Editing a minibinder against an archaeal dihydroneopterin aldolase

The target is dihydroneopterin aldolase from Archaea: MDKIILQECSFQAHIGVSDDERNTKQEILIDIELHTDITKAAESDNIDDTINYSAVHSLIKEKIDEKPYKLLETLAEELVTTLFTQFSVEKVTIRVMKSLPKKNIKYAAVEIERAK

The starting binder: SLSRKEIRRMLERERRMLEQRLKNIKKNEKNLVRSLAENIRKLAESGGGSGEERERIKRRIKRLVKLIVELQASIIKVREKLVSIEMMLAALA

Folding the sequences together gives this model.
Amino acid sequence: MDKIILQECSFQAHIGVSDDERNTKQEILIDIELHTDITKAAESDNIDDTINYSAVHSLIKEKIDEKPYKLLETLAEELVTTLFTQFSVEKVTIRVMKSLPKKNIKYAAVEIERAK
Amino acid sequence: SLSRKEIRRMLERERRMLEQRLKNIKKNEKNLVRSLAENIRKLAESGGGSGEERERIKRRIKRLVKLIVELQASIIKVREKLVSIEMMLAALA
């Protein structure tokens, strides 16, 4: 199965278990794999036959901006559901990372994979 | 300082994006509904057995229903944003 990859997408998010952490925007990085057949797009060279990268990025930004989150797990799951509603894909892999420098952890991440 | 023309252009770009999003969602809805109907038929035709395959089909039906519900919610949200944009564009006319 072919896949489309968006790597190290940067967003500002209100996320964290503590109220203080969640009230301040912080950078998160998101890696996305969209498993879909790209044969038609490769032959047609037509944007309508593929998944538009800008549309994916915009949709994720809107979801992140809708509300604060406590857990990376919750955000990852909601993003996957949103991607399945917007795009015809067979499988999505998503990794959501945040930096924890005050705890001497370079990155904490959740990675999930879901099939349609 | 955003001019009236700049605000109008921004709203028109957002309208086009949302219209394309709605088109994609509706196309995907047809595919999800078709897949749901197919799996419901498979479950009905598999007889009364309680095998691993029947449970797999049930779990897939449950996931498809959840996706269709979330998709319907997205359609409503997009339509509401489009109405708001049309009202703002009319006010700028």
């Amino acid at each position: 199965m072919d896949k489309i990859i968006l790597q190290e997408c940067s967003f500002q998010a209100h996320i964290g278990v503590s109220d203080d952490e969640r009230n301040t925007k912080q950078e998160i990085l998101i890696d996305i794999e969209l498993h879909t057949d790209i044969t038609k797009a490769a032959e047609s060279d037509n944007i309508d036959d593929t998944i538009n990268y800008s549309a994916v990025h915009s949709l994720i930004k809107e979801k992140i901006d809708e509300k604060p989150y406590k857990l990376l797990e919750t955000l990852a799951e909601e993003l996957v559901t949103t991607l399945f509603t917007q795009f015809s894909v067979e499988k999505v892999t998503i990794r959501v990372m945040k930096s924890l420098p005050k705890k001497n952890i370079k990155y904490a991440a959740v990675e999930i994979e879901r099939a349609k | 300082s955003l001019s009236r023309k700049e605000i109008r252009r921004m709203l028109e770009r957002e309208r086009r994006m949302l219209e394309q999003r709605l088109k994609n969602i509706k196309k995907n809805e047809k595919n999800l509904v078709r897949s749901l109907a197919e799996n419901i038929r498979k479950l009905a035709e598999s007889g009364g057995g309680s095998g691993e395959e029947r449970e797999r089909i049930k779990r897939r039906i449950k996931r498809l229903v959840k996706l269709i519900v979330e998709l319907q919610a997205s359609i409503i949200k997009v339509r509401e944003k489009l109405v708001s944009i049309e009202m703002m564009l009319a006010a700028l006319a």

All structures and binding outcomes here are computational predictions, with no experimental measurements behind them.

Round 1 tries R21Y+K77H. The binder's Arg21, on its first helix, rests against target Leu59 and Gln86 and forms a salt bridge with target Glu62. Its Lys77, on the second helix, pairs with target Glu66. The edits leave the design a far weaker predicted binder, with no reliable placement on the target. Removing positive charges opposite these glutamates is a likely cause.

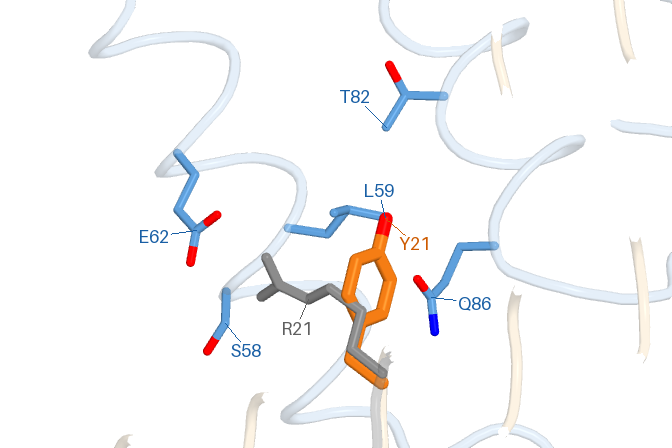
R21Y laid onto the earlier design's pose near target Leu59, Glu62 and Gln86, with the old side chain gray, the new one orange and target residues blue. Only one of the repeated predictions is pictured each time, with dashes for its possible hydrogen bonds; the text goes by what most predictions agree on, which may be fewer bonds.

Round 2 returns to the starting design for R21S+L71T, changing Arg21 along with Leu71, a second-helix residue that leans on target Thr85. With these edits in place, the binder is predicted to bind much worse. Its position becomes uncertain, perhaps because both replacements are shorter and nothing is added to fill the space.

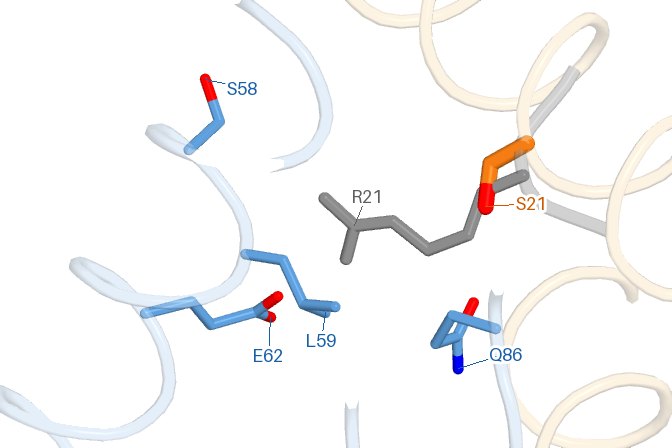
R21S beside target Ser58, Leu59, Glu62 and Gln86.

Round 3 tests R21Y+I25L. The binder's Ile25 lies one helical turn from Arg21, and both touch target Gln86. When introduced into this binder, the pair severely impairs predicted binding. No dependable pose emerges. Leucine keeps position 25 hydrophobic, but may offer nothing to offset the arginine's lost charge pairing.

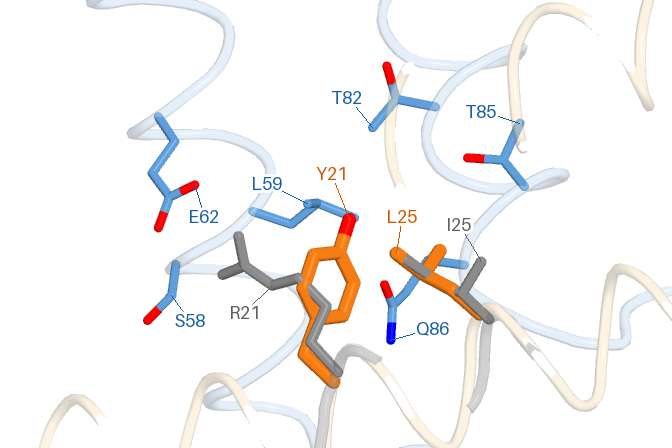
R21Y+I25L overlaid on the earlier pose, near target Glu62, Thr85 and Gln86.

Round 4 makes R21N+R60Q, extending to Arg60, which reaches from the binder's second helix to hydrogen bond with the backbone of target Lys116. With these edits, predicted binding comes out far weaker than for the current lead, still the starting design. The new contacts are unclear. Amides can hydrogen bond, but these may lack the reach and charge to stand in for arginine.

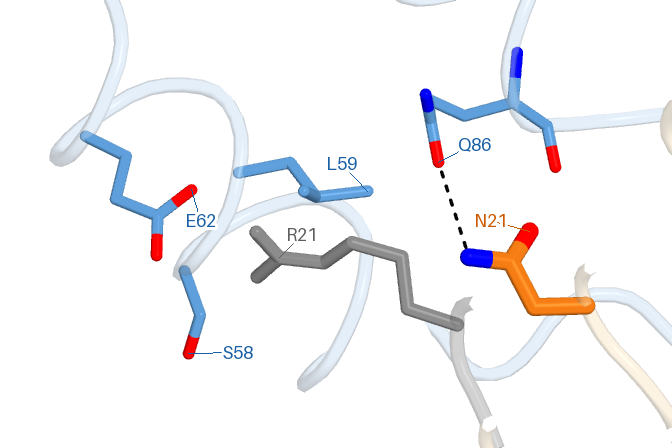
R21N facing target Leu59, Glu62 and Gln86.

Round 5 uses R21H+R60M on the same arginines, which meet target Glu62 and Lys116 respectively. This leaves a much weaker predicted binder that has no settled pose. Histidine is mostly neutral and methionine's side chain cannot donate a hydrogen bond, so the original polar links probably disappear.

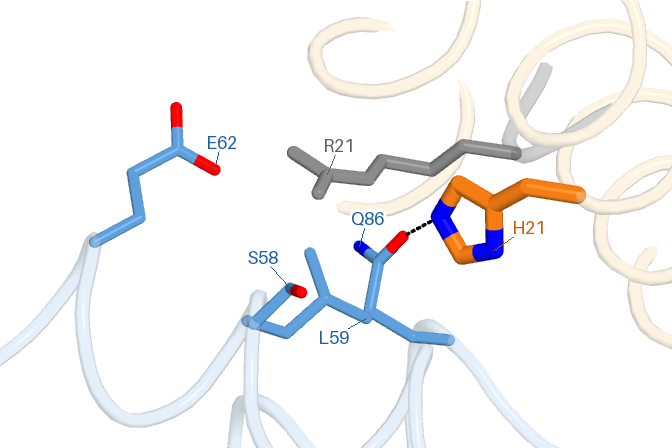
R21H with target Ser58, Leu59, Glu62 and Gln86.

Round 6 tries R21L+R60E, again replacing the binder's partners for target Glu62 and Lys116. With the pair in place, the binder is expected to bind far worse. It cannot be placed with confidence. Leucine cannot form a salt bridge, and glutamate reverses the charge at position 60, so either edit could be responsible.

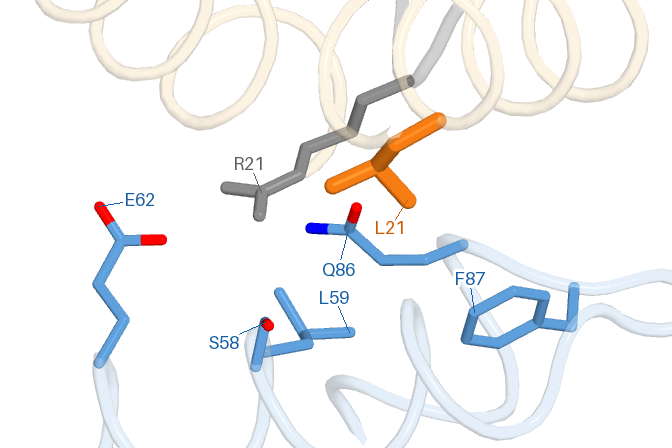
R21L near target Leu59, Glu62, Gln86 and Phe87.

Round 7 combines E14R+S35E+S84A. The binder's Glu14 and Ser35 are on the first helix and its Ser84 is on the second, and none has a consistent contact with the target. Introduced together, the edits improve predicted binding, and this design becomes the current lead.

The new Arg14 forms a salt bridge with target Glu62. Binder Glu35 lies against target Lys116 and pairs with its charge, although it also comes near the similarly charged target Glu90. Binder Ala84 stays out of steady contact. The added salt bridges are the likeliest explanation, but no edit is tested alone.

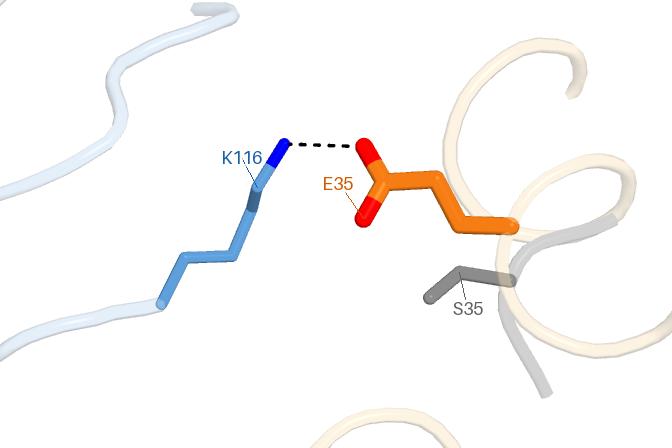
S35E next to target Lys116.

Round 8 applies N24D+R63Q+L67K to the new lead. Binder Asn24 grazes target Gln86, while Arg63 and Leu67 on the second helix rest on target Lys116 and Phe84 respectively. With these edits, computed binding comes out far weaker than for the current lead, and the pose is unreliable. A charged lysine is plausibly a poor substitute for leucine against an aromatic ring, and glutamine may fall short of the arginine's contact.

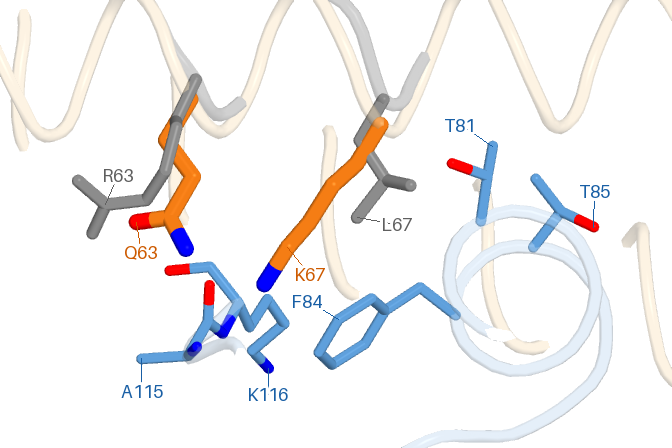
R63Q+L67K laid onto the earlier pose, near target Phe84, Ala115 and Lys116.

Round 9 tests R14E+R21F+N28M, all on the first helix. Binder Arg14 and Arg21 pair with target Glu62, and binder Asn28 hydrogen bonds to the backbone of target Phe84 and Thr85. The edits leave a far weaker predicted binder, without a trustworthy pose. They probably remove too much polar complementarity, taking away the positive charges around target Glu62 and the amide that holds the target backbone.

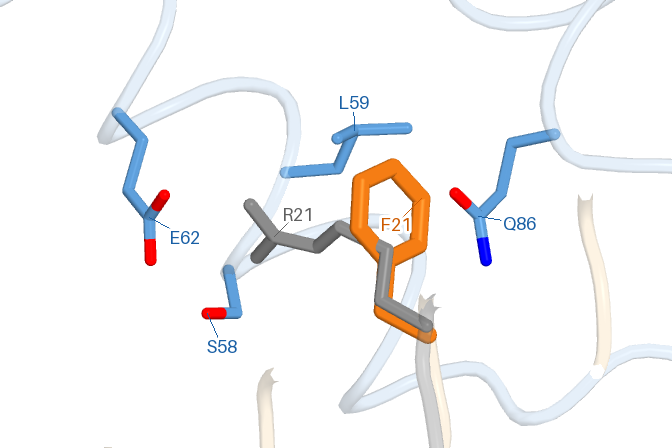
R21F overlaid on the earlier pose beside target Leu59, Glu62 and Gln86.

Round 10 makes L67M+L71I, changing the binder leucines that touch target Phe84 and Thr85. With both in place, the binder is predicted to bind worse. There is no clear pose, so contacts cannot explain the result. Since both replacements remain hydrophobic, side-chain shape may matter here.

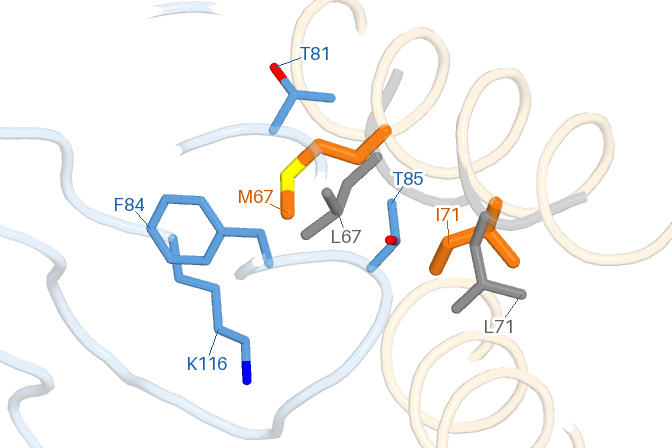
L67M+L71I with target Thr81, Phe84, Thr85 and Lys116.

Round 11 tries R21V+L32Y+S74L. Alongside Arg21, it changes binder Leu32, which sits against target Lys116, and binder Ser74, which only brushes target Thr85. When introduced, the set sharply impairs predicted binding and leaves the placement uncertain. Valine gives up the arginine's salt bridge, and the larger residues at 32 and 74 could crowd the interface.

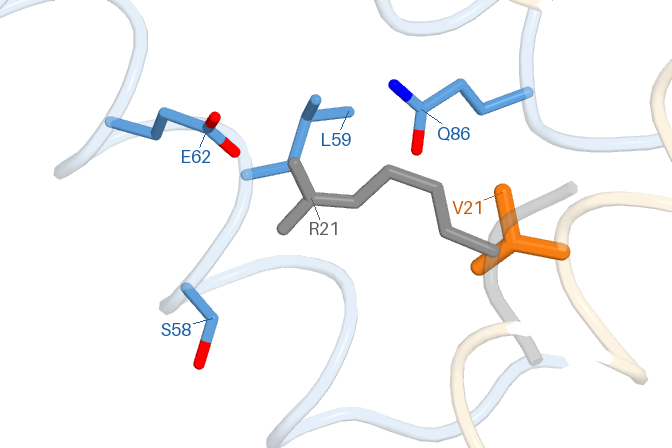
R21V near target Ser58, Leu59, Glu62 and Gln86.

Round 12 tests V69P+L71T on the second helix. Binder Val69 has no lasting target contact, while binder Leu71 rests on target Thr85. With this pair, predicted binding comes out stronger than for the current lead, and both edits are carried forward.

The new Thr71 keeps the contact with target Thr85, Pro69 makes no steady contact, and binder Arg60 now settles against target Lys116. Proline usually disturbs a helix, so it may shift this one in a useful way, though the contacts do not establish that. L71T also appeared in round 2, which shows why an edit should not be dismissed on the result of one combination.

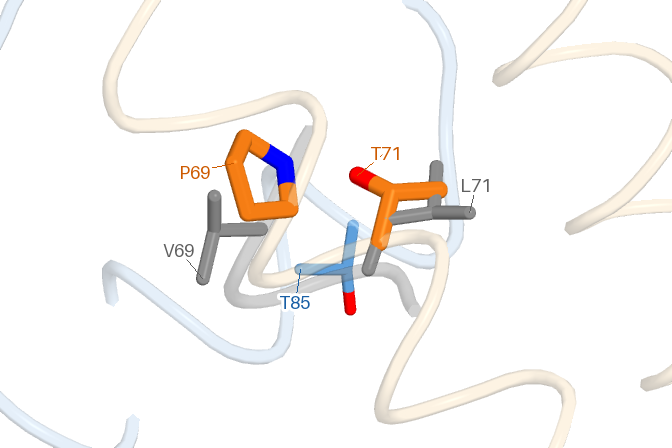
V69P+L71T shown with target Thr85.

Round 13 makes R63I+K81R. Binder Arg63 hydrogen bonds to the backbone of target Ala115 and touches target Lys116. Farther along the second helix, Lys81 forms salt bridges with target Glu62 and Glu66. The edits leave a much weaker predicted binder whose pose is unresolved. Isoleucine's side chain cannot supply the hydrogen bond, which is one plausible cause, but arginine at 81 could also fit poorly despite keeping the charge.

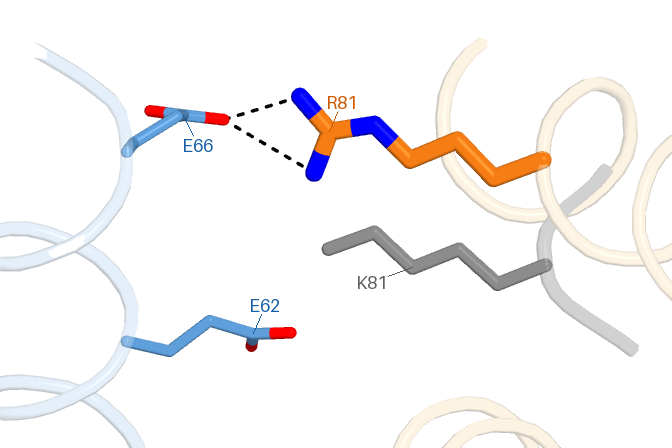
K81R opposite target Glu62 and Glu66.

Round 14 tries E70Y+T71Q. Binder Glu70 skims target Thr81 and Thr85, and binder Thr71 rests on the latter. With these edits in place, the binder is expected to bind far worse.

The new Tyr70 lies against target Thr81, and Gln71 still meets target Thr85. Elsewhere, binder Asn28 gains a hydrogen bond to the backbone of target Phe87, while binder Arg60 loses its packing against target Lys116. These modest changes do not account for so large a drop.

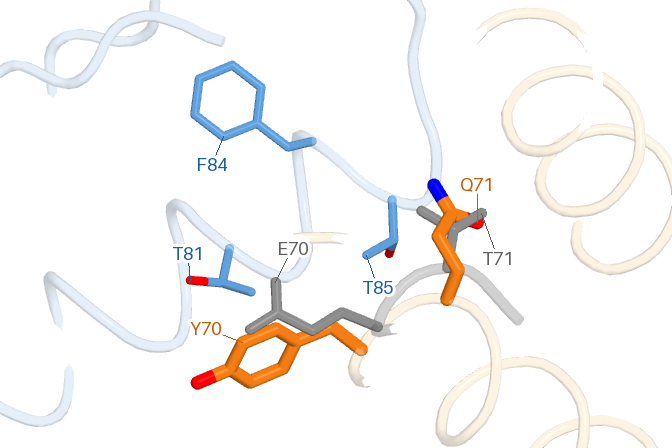
E70Y+T71Q beside target Thr81, Phe84 and Thr85.

Round 15 tests R21S+I25Y. Binder Arg21 still touches target Leu59 and Gln86 and pairs with target Glu62, while binder Ile25 leans on target Gln86. When introduced into this binder, the pair improves predicted binding, giving a new lead.

The new Tyr25 spans target Thr85 and Gln86, and Ser21 makes only light contact with the latter. Neighbors join in: binder Met17 now meets target Ser58, and binder Asn24 both packs against and hydrogen bonds to target Gln86. A small residue at 21 with a broad ring at 25 may let the first helix sit closer. Arg21 is thus replaceable in this setting, perhaps helped by binder Arg14, a partner for target Glu62 that was absent when R21S appeared in round 2.

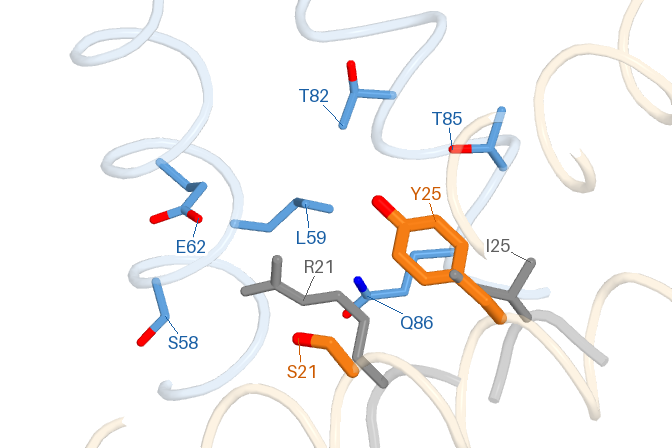
R21S+I25Y with target Ser58, Leu59, Glu62, Thr85 and Gln86.

Round 16 makes M17N+S74A. Binder Met17 rests on target Ser58, and binder Ser74 just reaches target Thr85. With these edits, modelled binding comes out stronger than for the current lead, and both are kept.

The new Asn17 preserves the packing against target Ser58 and adds a hydrogen bond to it. Binder Leu18 gains contact with target Glu62, while Ala74 has no regular partner. A short amide plausibly suits the small, polar serine better than methionine does, though alanine's preference for helices could also contribute.

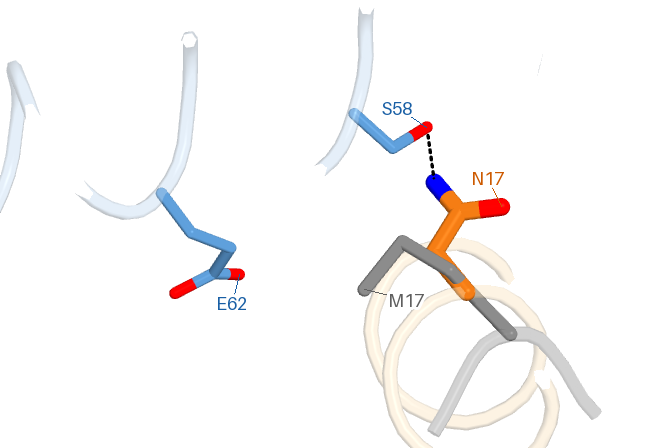
M17N near target Ser58 and Glu62.

Round 17 combines N17Q+E70P+K77F. Binder Asn17 hydrogen bonds to target Ser58, and binder Glu70 grazes target Thr81 and Thr85. Binder Lys77 pairs with target Glu66 while sitting near the positive target Lys63. The edits leave a weaker predicted binder.

The new Pro70 touches target Thr85, but neither Gln17 nor Phe77 holds a steady contact. Binder Tyr25 gains a hydrogen bond to target Gln86 as binder Ser21 loses the one it makes in the lead. The binder also loses Leu18's packing against target Glu62 and Lys81's salt bridge with target Glu66. The losses probably outweigh the gains.

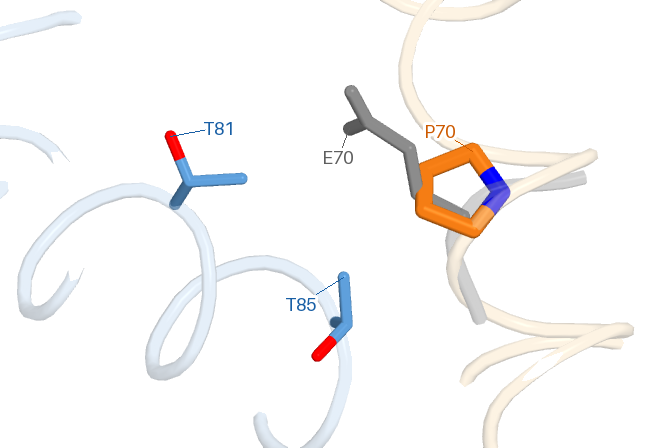
E70P beside target Thr81 and Thr85.

Round 18 tries S21E+N24G+L67M. Binder Ser21 and Asn24 both hydrogen bond to target Gln86, and binder Leu67 lies against target Phe84 and Lys116. With these edits in place, the binder is predicted to bind much worse.

The new Met67 keeps the leucine's partners, but Gly24 hardly reaches target Gln86. Binder Glu21 touches target Leu59 and makes a backbone hydrogen bond with target Gln86, yet brings a negative charge close to target Glu62. Binder Asn17, Leu18 and Asn28 lose their packing against target Ser58, Glu62 and Phe87 respectively. Charge repulsion and a flexible glycine may together unseat the first helix.

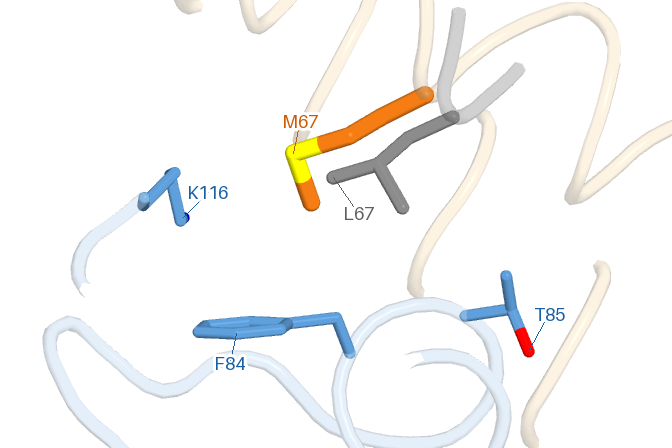
L67M with target Phe84, Thr85 and Lys116.

The best design overall is the lead from round 16, which is predicted to bind far better than the start and has a confidently modelled interface. It carries E14R+M17N+R21S+I25Y+S35E+V69P+L71T+S74A+S84A.

Its sequence: SLSRKEIRRMLERRRRNLEQSLKNYKKNEKNLVRELAENIRKLAESGGGSGEERERIKRRIKRLVKLIPETQAAIIKVREKLVAIEMMLAALA

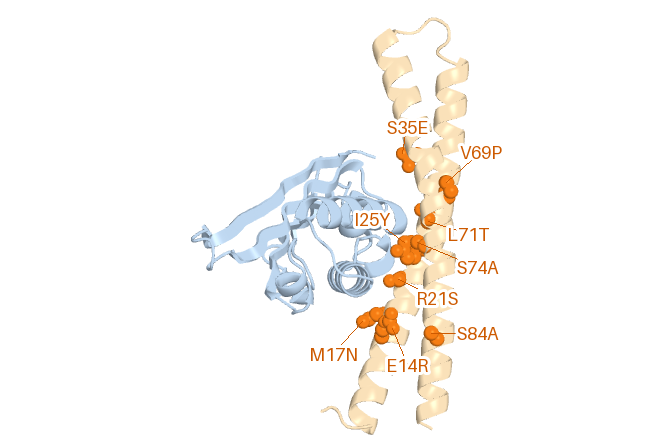
The whole final complex, with the target pale blue, the binder pale orange and side chains that differ from the start as orange spheres.

The predictions favor a binder that meets target Glu62 and Glu66 with positive side chains, here Arg14, Lys77 and Lys81. Along the first helix, they favor compact hydrogen-bonding residues: Asn17 for target Ser58, Ser21 and Asn24 for target Gln86, and Asn28 for the backbone of target Phe84, Thr85 and Ser88. Binder Leu18 adds packing, and binder Lys27 reaches the backbone of target Asp48. The small residue at 21 is favored only alongside the aromatic Tyr25, which covers target Thr85 and Gln86, so those edits are best treated as a pair.

On the second helix, the favored arrangement puts a hydrophobic Leu67 against target Phe84 and a compact Thr71, introduced together with Pro69, against target Thr85. Binder Glu35 complements the charge of target Lys116. Long arginines complete that end of the interface, with binder Arg60 pairing with target Glu90 and binder Arg63 hydrogen bonding to the backbone of target Ala115 and Lys116.

The predictions disfavor combinations that put negative charge near target Glu62, remove the binder's salt bridges without adding other contacts, strip the hydrogen-bonding side chains from binder positions 24, 28 or 63, or replace its Leu67. Because every round changes several residues, each of these preferences depends on the edits around it.